The target is a NIPSNAP domain-containing protein from an Actinomycetes bacterium.

Target sequence: MAQVWEVWKCDAYEKTTDADARTRLKDFVKDLRVATGAEVKVMSGWYGEDSSFVILVQHGSFEDFGKSAAKIFSDKNWESQNAERQKNPKIQWKSGGTWVEEEI

Starting binder: SSDKKVARIVTILLFANFSGKPEEEIEKMLDETMKKVFGDPAPLAPVRETVELYHEALEKKGASTKSSKLVLKLVDRILAKVDEEES

The predicted pose of the binder on its target:
Amino acid sequence: MAQVWEVWKCDAYEKTTDADARTRLKDFVKDLRVATGAEVKVMSGWYGEDSSFVILVQHGSFEDFGKSAAKIFSDKNWESQNAERQKNPKIQWKSGGTWVEEEI
Amino acid sequence: SSDKKVARIVTILLFANFSGKPEEEIEKMLDETMKKVFGDPAPLAPVRETVELYHEALEKKGASTKSSKLVLKLVDRILAKVDEEES
């Protein structure tokens, strides 16, 4: 089965320091891991990229991705923390997509 | 299968859930994503049906339906624009 990846690109919110943005991103990723159990990686853009951070979430299938999303929508801690984060944003989300690994 | 159809719209549902973006930006992402995945013009009725099925599944589980309700609203808005242009 081909691996399926969520790819979420983001920057620090306006007037937000890199340190504050990284702290918020750590909390976001922690909540995501707790809600879904999914493997999550975070990368910083150093050169040639149009965003400062990329969040990667790995799934074994499209079915696993759908189940992961349903866990997010069912998780009360996620809902509470997500609402709090949106009241005082530190991360500006730019784009998102789903990628399927190719065997090339 | 139905899980592949659901997965194709799940990205937008998640983005709507956590991004804090205004509805207009989510609508644009929805329109662009559907064209990329389903072709241009995108078949909006099958997309709406898929979102409806996922929404109903969430309701049965007692999960949050905020994002699925928003996406349904936006699909209906897009459909209304298409009907207007075709008349």

All structures and changes in binding described here come from computation, not experiment.

## Variant 1: N17M and F18N

In the binder's first helix, N17 touches target F73 and hydrogen-bonds to W78, N82 and Q86, the last two through backbone bonds. Binder F18 nestles among target W8, F28, W78 and W93. How does the design fare with N17M and F18N?

It ranks far lower than the start, with no reliable bound structure. Losing both an aromatic ring and a neighbouring side-chain hydrogen bond is a plausible cause, but their effects cannot be separated.

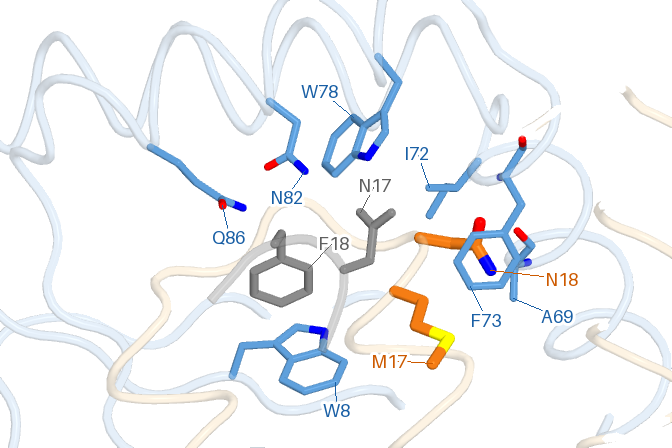
F18N and N17M laid onto the earlier pose, with old side chains gray, new ones orange, and target residues including W8, F73 and W78 blue. Dashes in these pictures mark polar contacts in a single prediction; the discussion ignores those that don't recur across predictions.

## Variant 2: F18Q and S67D

Binder F18 sits in the target's aromatic cluster, while S67, in the fourth helix, grazes target F73. What follows from F18Q and S67D?

The result is a predicted loss against the start. Q18 still meets target W8, F28 and W93 but loses W78, and D67 rests against target F73. A polar amide probably suits the cluster less than a ring does, though the new charge may also cost something.

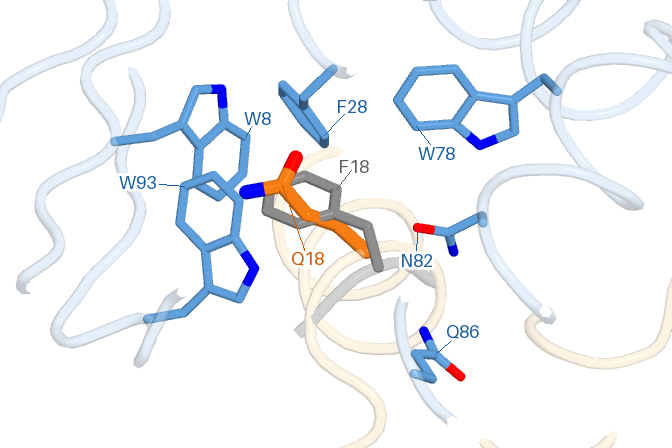
F18Q among target W8, F28, W78 and W93.

## Variant 3: V10I and N17A

Binder V10, in the first helix, leans on target F65, and the side chain of N17 reaches target F73 and W78. Where do V10I and N17A place the design?

It comes out far behind the start in the prediction. I10 still touches F65, whereas A17 keeps only the backbone hydrogen bonds. The missing asparagine side chain is the likelier cause, although it is not tested alone.

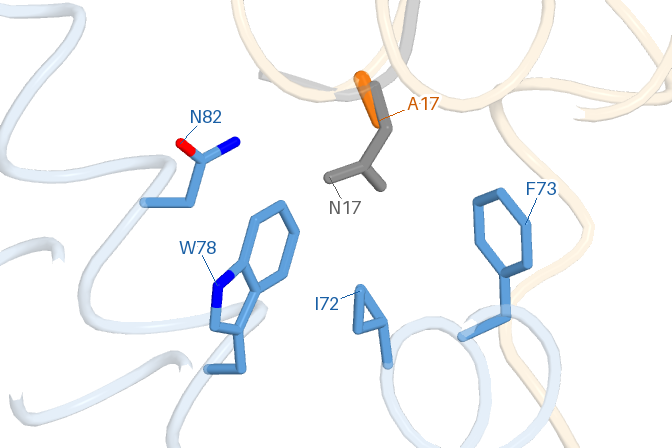
N17A beside target I72, F73, W78 and N82.

## Variant 4: I12L, F15W and K21R

On the first helix, I12 has no lasting target contact and F15 lies against target W8, W93 and S95. In the following loop, K21 hydrogen-bonds to the backbone of target W93. What do I12L, F15W and K21R do together?

They rank far worse than the start. W15 spreads onto target K94 and G96, and R21 keeps the hydrogen bond, but binder F18 loses target W93 and binder Y54 loses target F73. Those disturbed aromatic contacts may outweigh the additions.

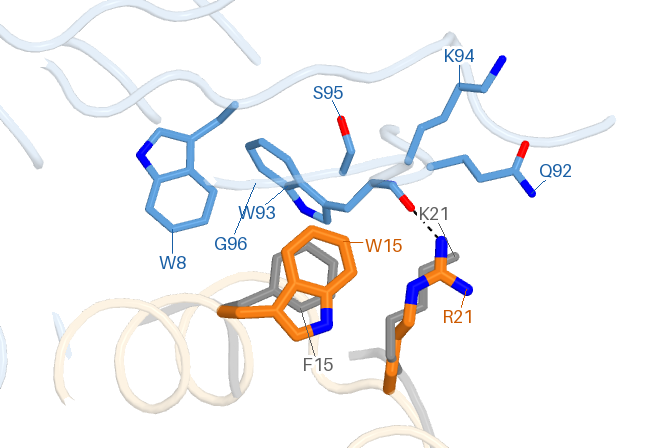
F15W and K21R with target W8 and the stretch from Q92 to G96.

## Variant 5: L14W, F15W and S19Y

L14, on the binder's first helix, touches target W8, F65, A69, I72 and F73. Binder F15 meets target W8, W93 and S95, and loop residue S19 also touches W93. What happens when L14W, F15W and S19Y enlarge all three?

There is a predicted gain, and all three substitutions carry forward in the best design so far. W14 hydrogen-bonds to target E6 and reaches L32, while leaving F65 and F73. W15 keeps the old partners, and Y19 shifts to target Q86. The binder's third helix also gains contacts with target G66 and A70. Larger rings may seat the binder better, but no single substitution can take the credit.

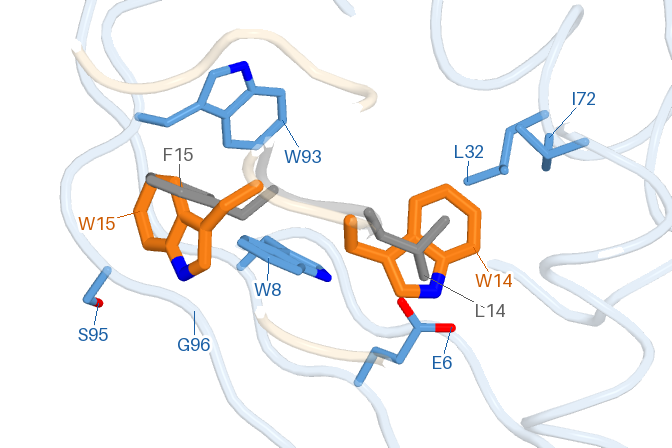
L14W and F15W with target E6, W8, L32 and W93.

## Variant 6: W14L, K21R and T50I

Binder W14 bonds to target E6 and touches W8, L32, A69 and I72. Binder K21 now only brushes target K94, as T50 in the third helix does target G66. How do W14L, K21R and T50I compare?

The variant ranks far lower than the best design so far. L14 returns to target F65 and F73, giving up E6 and L32. R21 bonds to target Q92, and I50 has no stable partner. The lost tryptophan contacts could matter here, but so could either accompanying substitution.

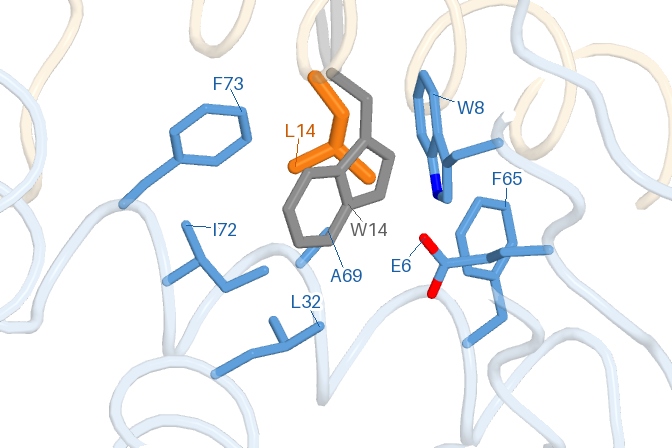
W14L with target E6, W8, L32, F65 and F73.

## Variant 7: D3E, Y54R and L58R

Binder D3, early in the first helix, touches target F62. In the third helix, Y54 covers target G66, A69, A70 and F73, and L58 also meets F73. What is the effect of D3E, Y54R and L58R?

The predicted loss is large, and the binder cannot be placed with confidence. Two charged arginines probably suit this largely nonpolar face of the target helix poorly.

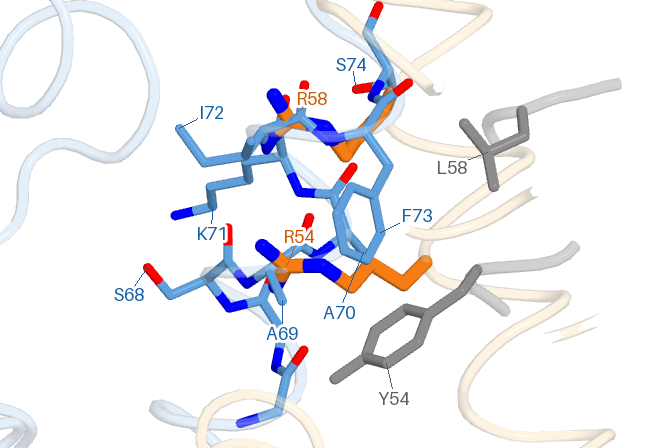
Y54R and L58R laid onto the earlier pose, near target G66, A69, A70 and F73.

## Variant 8: W14L and T50I

Binder W14 reaches target E6 and L32, while binder T50 skims target G66. What if W14L and T50I are made with K21 left alone?

This variant also falls far behind in the prediction. L14 again trades E6 and L32 for target F65 and F73, and I50 makes no lasting contact. K21R is therefore unnecessary for the drop, but the other two substitutions remain entangled.

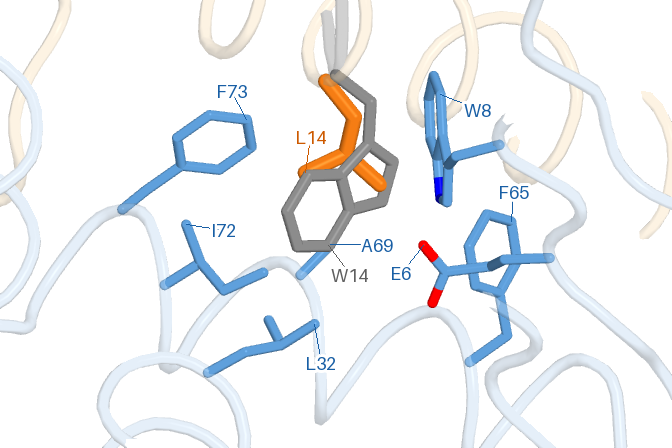
W14L amid target E6, W8, F65, A69, I72 and F73.

## Variant 9: Y54F and S67N

Besides lying on the target helix, binder Y54 hydrogen-bonds to the backbone of target G66. Binder S67 bonds to target Q86. How does the design respond to Y54F and S67N?

It ranks worse than the best design so far. F54 keeps the ring contacts without the hydrogen bond, and N67 still bonds to Q86. The missing hydroxyl may contribute, although binder Y19 also leaves target Q86 and binder T65 leaves target A83.

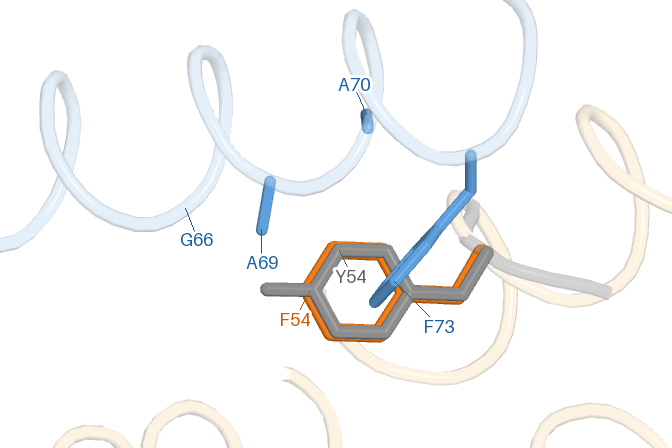
Y54F against target G66, A69, A70 and F73.

## Variant 10: Y54Q and L58N

Binder Y54 and L58 both press on target F73, with Y54 extending across G66, A69 and A70. What comes of introducing neutral amides through Y54Q and L58N?

A large predicted loss follows, with no dependable model of the complex. Together with the arginine variant, this suggests that the patch needs nonpolar bulk, and that avoiding charge is not enough.

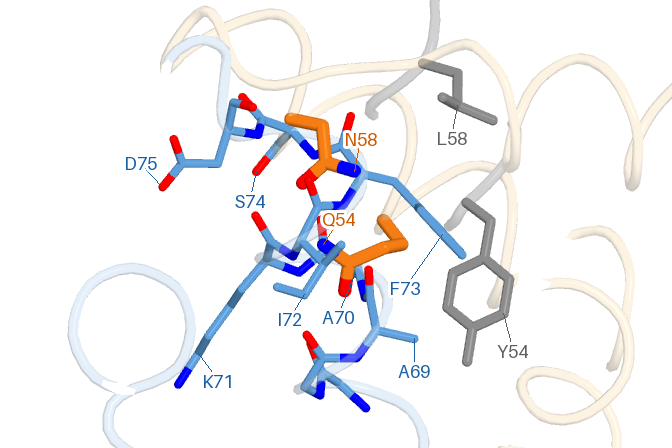
Y54Q and L58N laid onto the earlier pose, beside target A69, A70, F73 and S74.

## Variant 11: V10A, L13A and T50H

Binder V10 touches target F65, while binder L13 and T50 lightly brush target F73 and G66, respectively. Where does a variant with V10A, L13A and T50H land?

It ranks far lower, and its position on the target is uncertain. The alanines may remove support from the first helix, or histidine may crowd the third, but there are no reliable contacts to decide between these ideas.

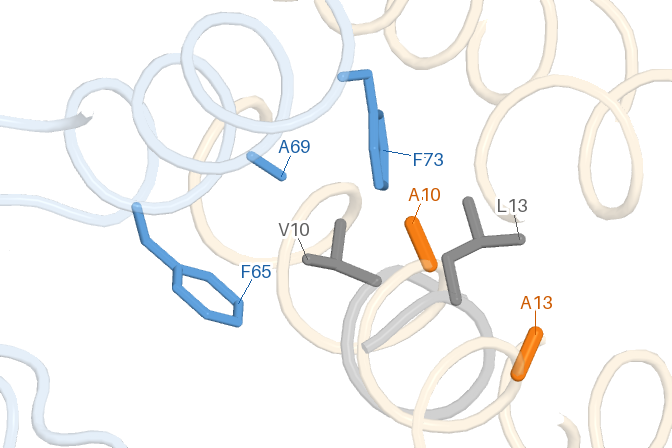
V10A and L13A laid onto the earlier pose, with target F65, A69 and F73.

## Variant 12: Y19L, Y54D and S67H

Binder Y19 rests on target Q86, to which binder S67 hydrogen-bonds. Binder Y54 lies on the patch around target A70. What do Y19L, Y54D and S67H bring?

They leave the design far behind in the prediction, without a trustworthy bound arrangement. A short, charged aspartate on that nonpolar patch is a likely cause, in keeping with other polar replacements of Y54, though the changes near Q86 may add to it.

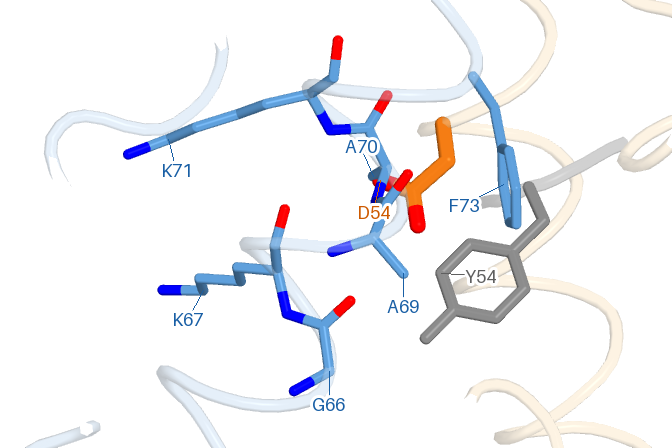
Y54D laid onto the earlier pose, facing target G66, A69, A70 and F73.

## Variant 13: N17D and A57L

Binder N17 touches target F73 and bonds to W78 and N82. A57, in the third helix, meets target F73 and S74. How do N17D and A57L fare?

The ranking is essentially unchanged, and neither substitution is kept. D17 preserves those contacts and adds a bond to N82, while L57 touches target A70 and S74. Aspartate has nearly the shape of asparagine and also accepts hydrogen bonds, which may explain why it is tolerated.

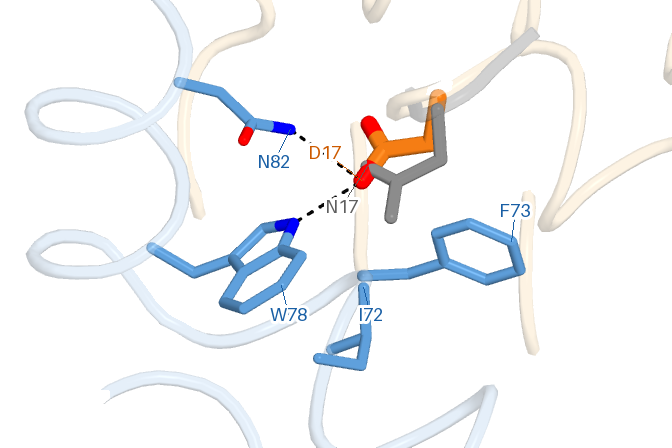
N17D next to target I72, F73, W78 and N82.

## Variant 14: D3E, A7V and F18M

Along the binder's first helix, D3 touches target F62, A7 touches target T98, and F18 sits among target W8, F28 and W93. What results from D3E, A7V and F18M?

The variant ranks far worse, and no binding geometry emerges with confidence. Flexible methionine may be a poor stand-in for a flat ring, and branched valine may crowd the interface or destabilize the helix. Neither explanation is isolated.

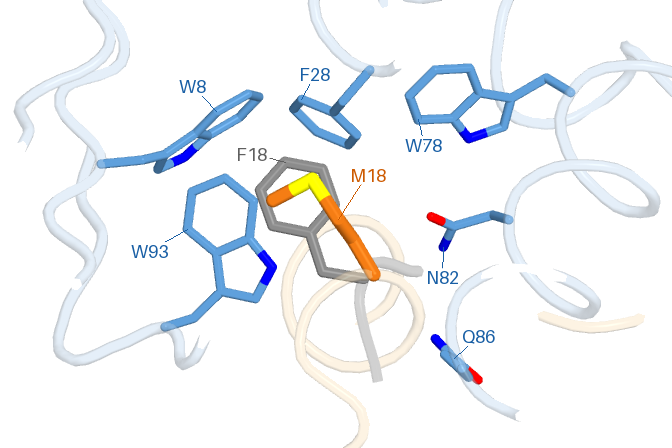
F18M with target W8, F28, W78 and W93.

## Variant 15: A7V, L13Q and K66E

Binder A7 lies against target T98, binder L13 grazes target F73, and K66 in the fourth helix has no consistent partner. How does the prediction treat A7V, L13Q and K66E?

It shows a large loss, with the binder's placement unresolved. A7V is shared with the previous variant, hinting that this position needs a small residue, though the added polarity at 13 or charge reversal at 66 could be responsible.

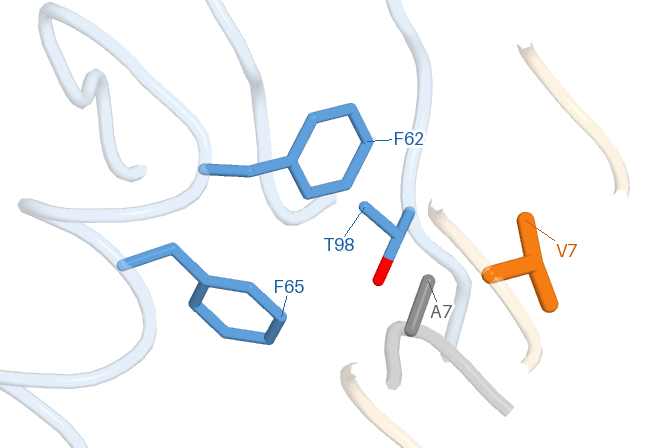
A7V near target F62, F65 and T98.

## Variant 16: W14L, W15F and K61N

Binder W14 bonds to target E6, and binder W15 lies on target W8, W93 and S95. K61, in the third helix, runs along target F73 to K76 and forms a salt bridge with E79. What do W14L, W15F and K61N do?

Together they rank far lower than the best design so far. L14 loses the bond to E6, F15 keeps the same partners, and N61 has no lasting hold on the target. Asparagine is shorter than lysine and uncharged, so the lost reach and salt bridge are plausible contributors.

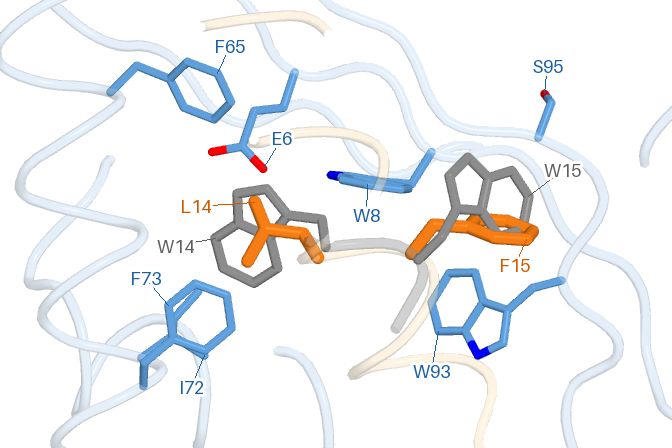
W14L and W15F with target E6, W8, F73, W93 and S95.

## Variant 17: V10T and W14L

Binder V10 touches target F65. A helical turn away, W14 contacts target E6, W8, L32, A69 and I72. What happens with V10T and W14L?

The pair comes out ahead in the prediction, and both substitutions are kept. T10 stays on F65, L14 meets target W8, F65 and F73, and binder W15 gains a hydrogen bond to the backbone of target G96. Binder Y54 loses its bond to target G66, so neither that bond nor W14 is indispensable.

Threonine is shaped like valine and may let the helix settle differently, but the contacts do not clearly explain the gain. The earlier losses with W14L evidently depend on the residues accompanying it.

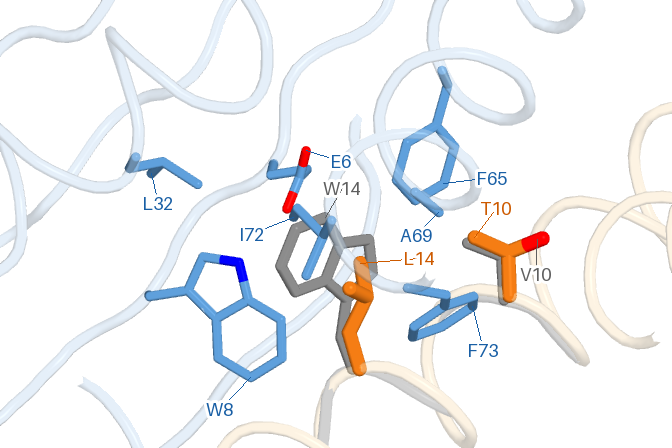
W14L and V10T with target E6, W8, F65 and F73.

## The resulting design

Variant 17 is the overall best. It carries V10T, F15W and S19Y relative to the start, ranks far higher than that design, and has a confidently predicted interface.

Final binder: SSDKKVARITTILLWANFYGKPEEEIEKMLDETMKKVFGDPAPLAPVRETVELYHEALEKKGASTKSSKLVLKLVDRILAKVDEEES

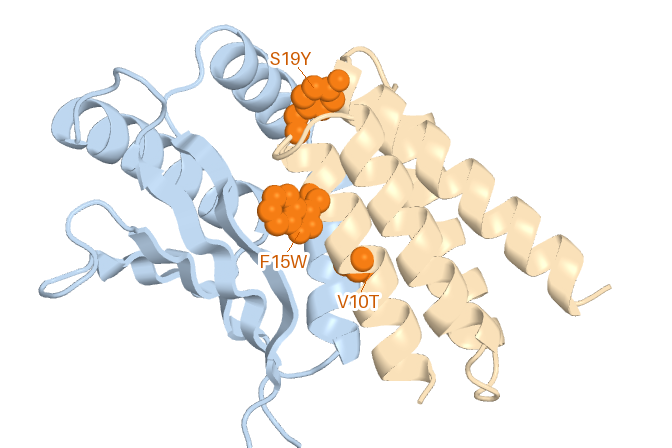
The whole final complex, with the target pale blue, the binder pale orange, and side chains that differ from the start as orange spheres.

Because substitutions always come in groups, preferences at single positions remain inferences. On the binder's first helix, the predictions favor phenylalanine at 18 within the cluster of target W8, F28, W78 and W93, and a short hydrogen-bond acceptor, asparagine or aspartate, at 17 facing target W78. Position 14 takes a sizeable hydrophobic residue against target W8, ranking best as leucine paired with threonine at 10. Both improved designs have tryptophan at 15 along the target's strand and tyrosine at 19 beside target Q86.

On the binder's third helix, the predictions favor tyrosine at 54 and leucine at 58 over the nonpolar patch around target F73, with lysine at 61 reaching target E79. They argue against polar or charged replacements at binder positions 54 and 58, nonaromatic residues at 18, and alanine or methionine at 17. More tentatively, they disfavor enlarging binder A7, replacing L13 or T50, or shortening K61.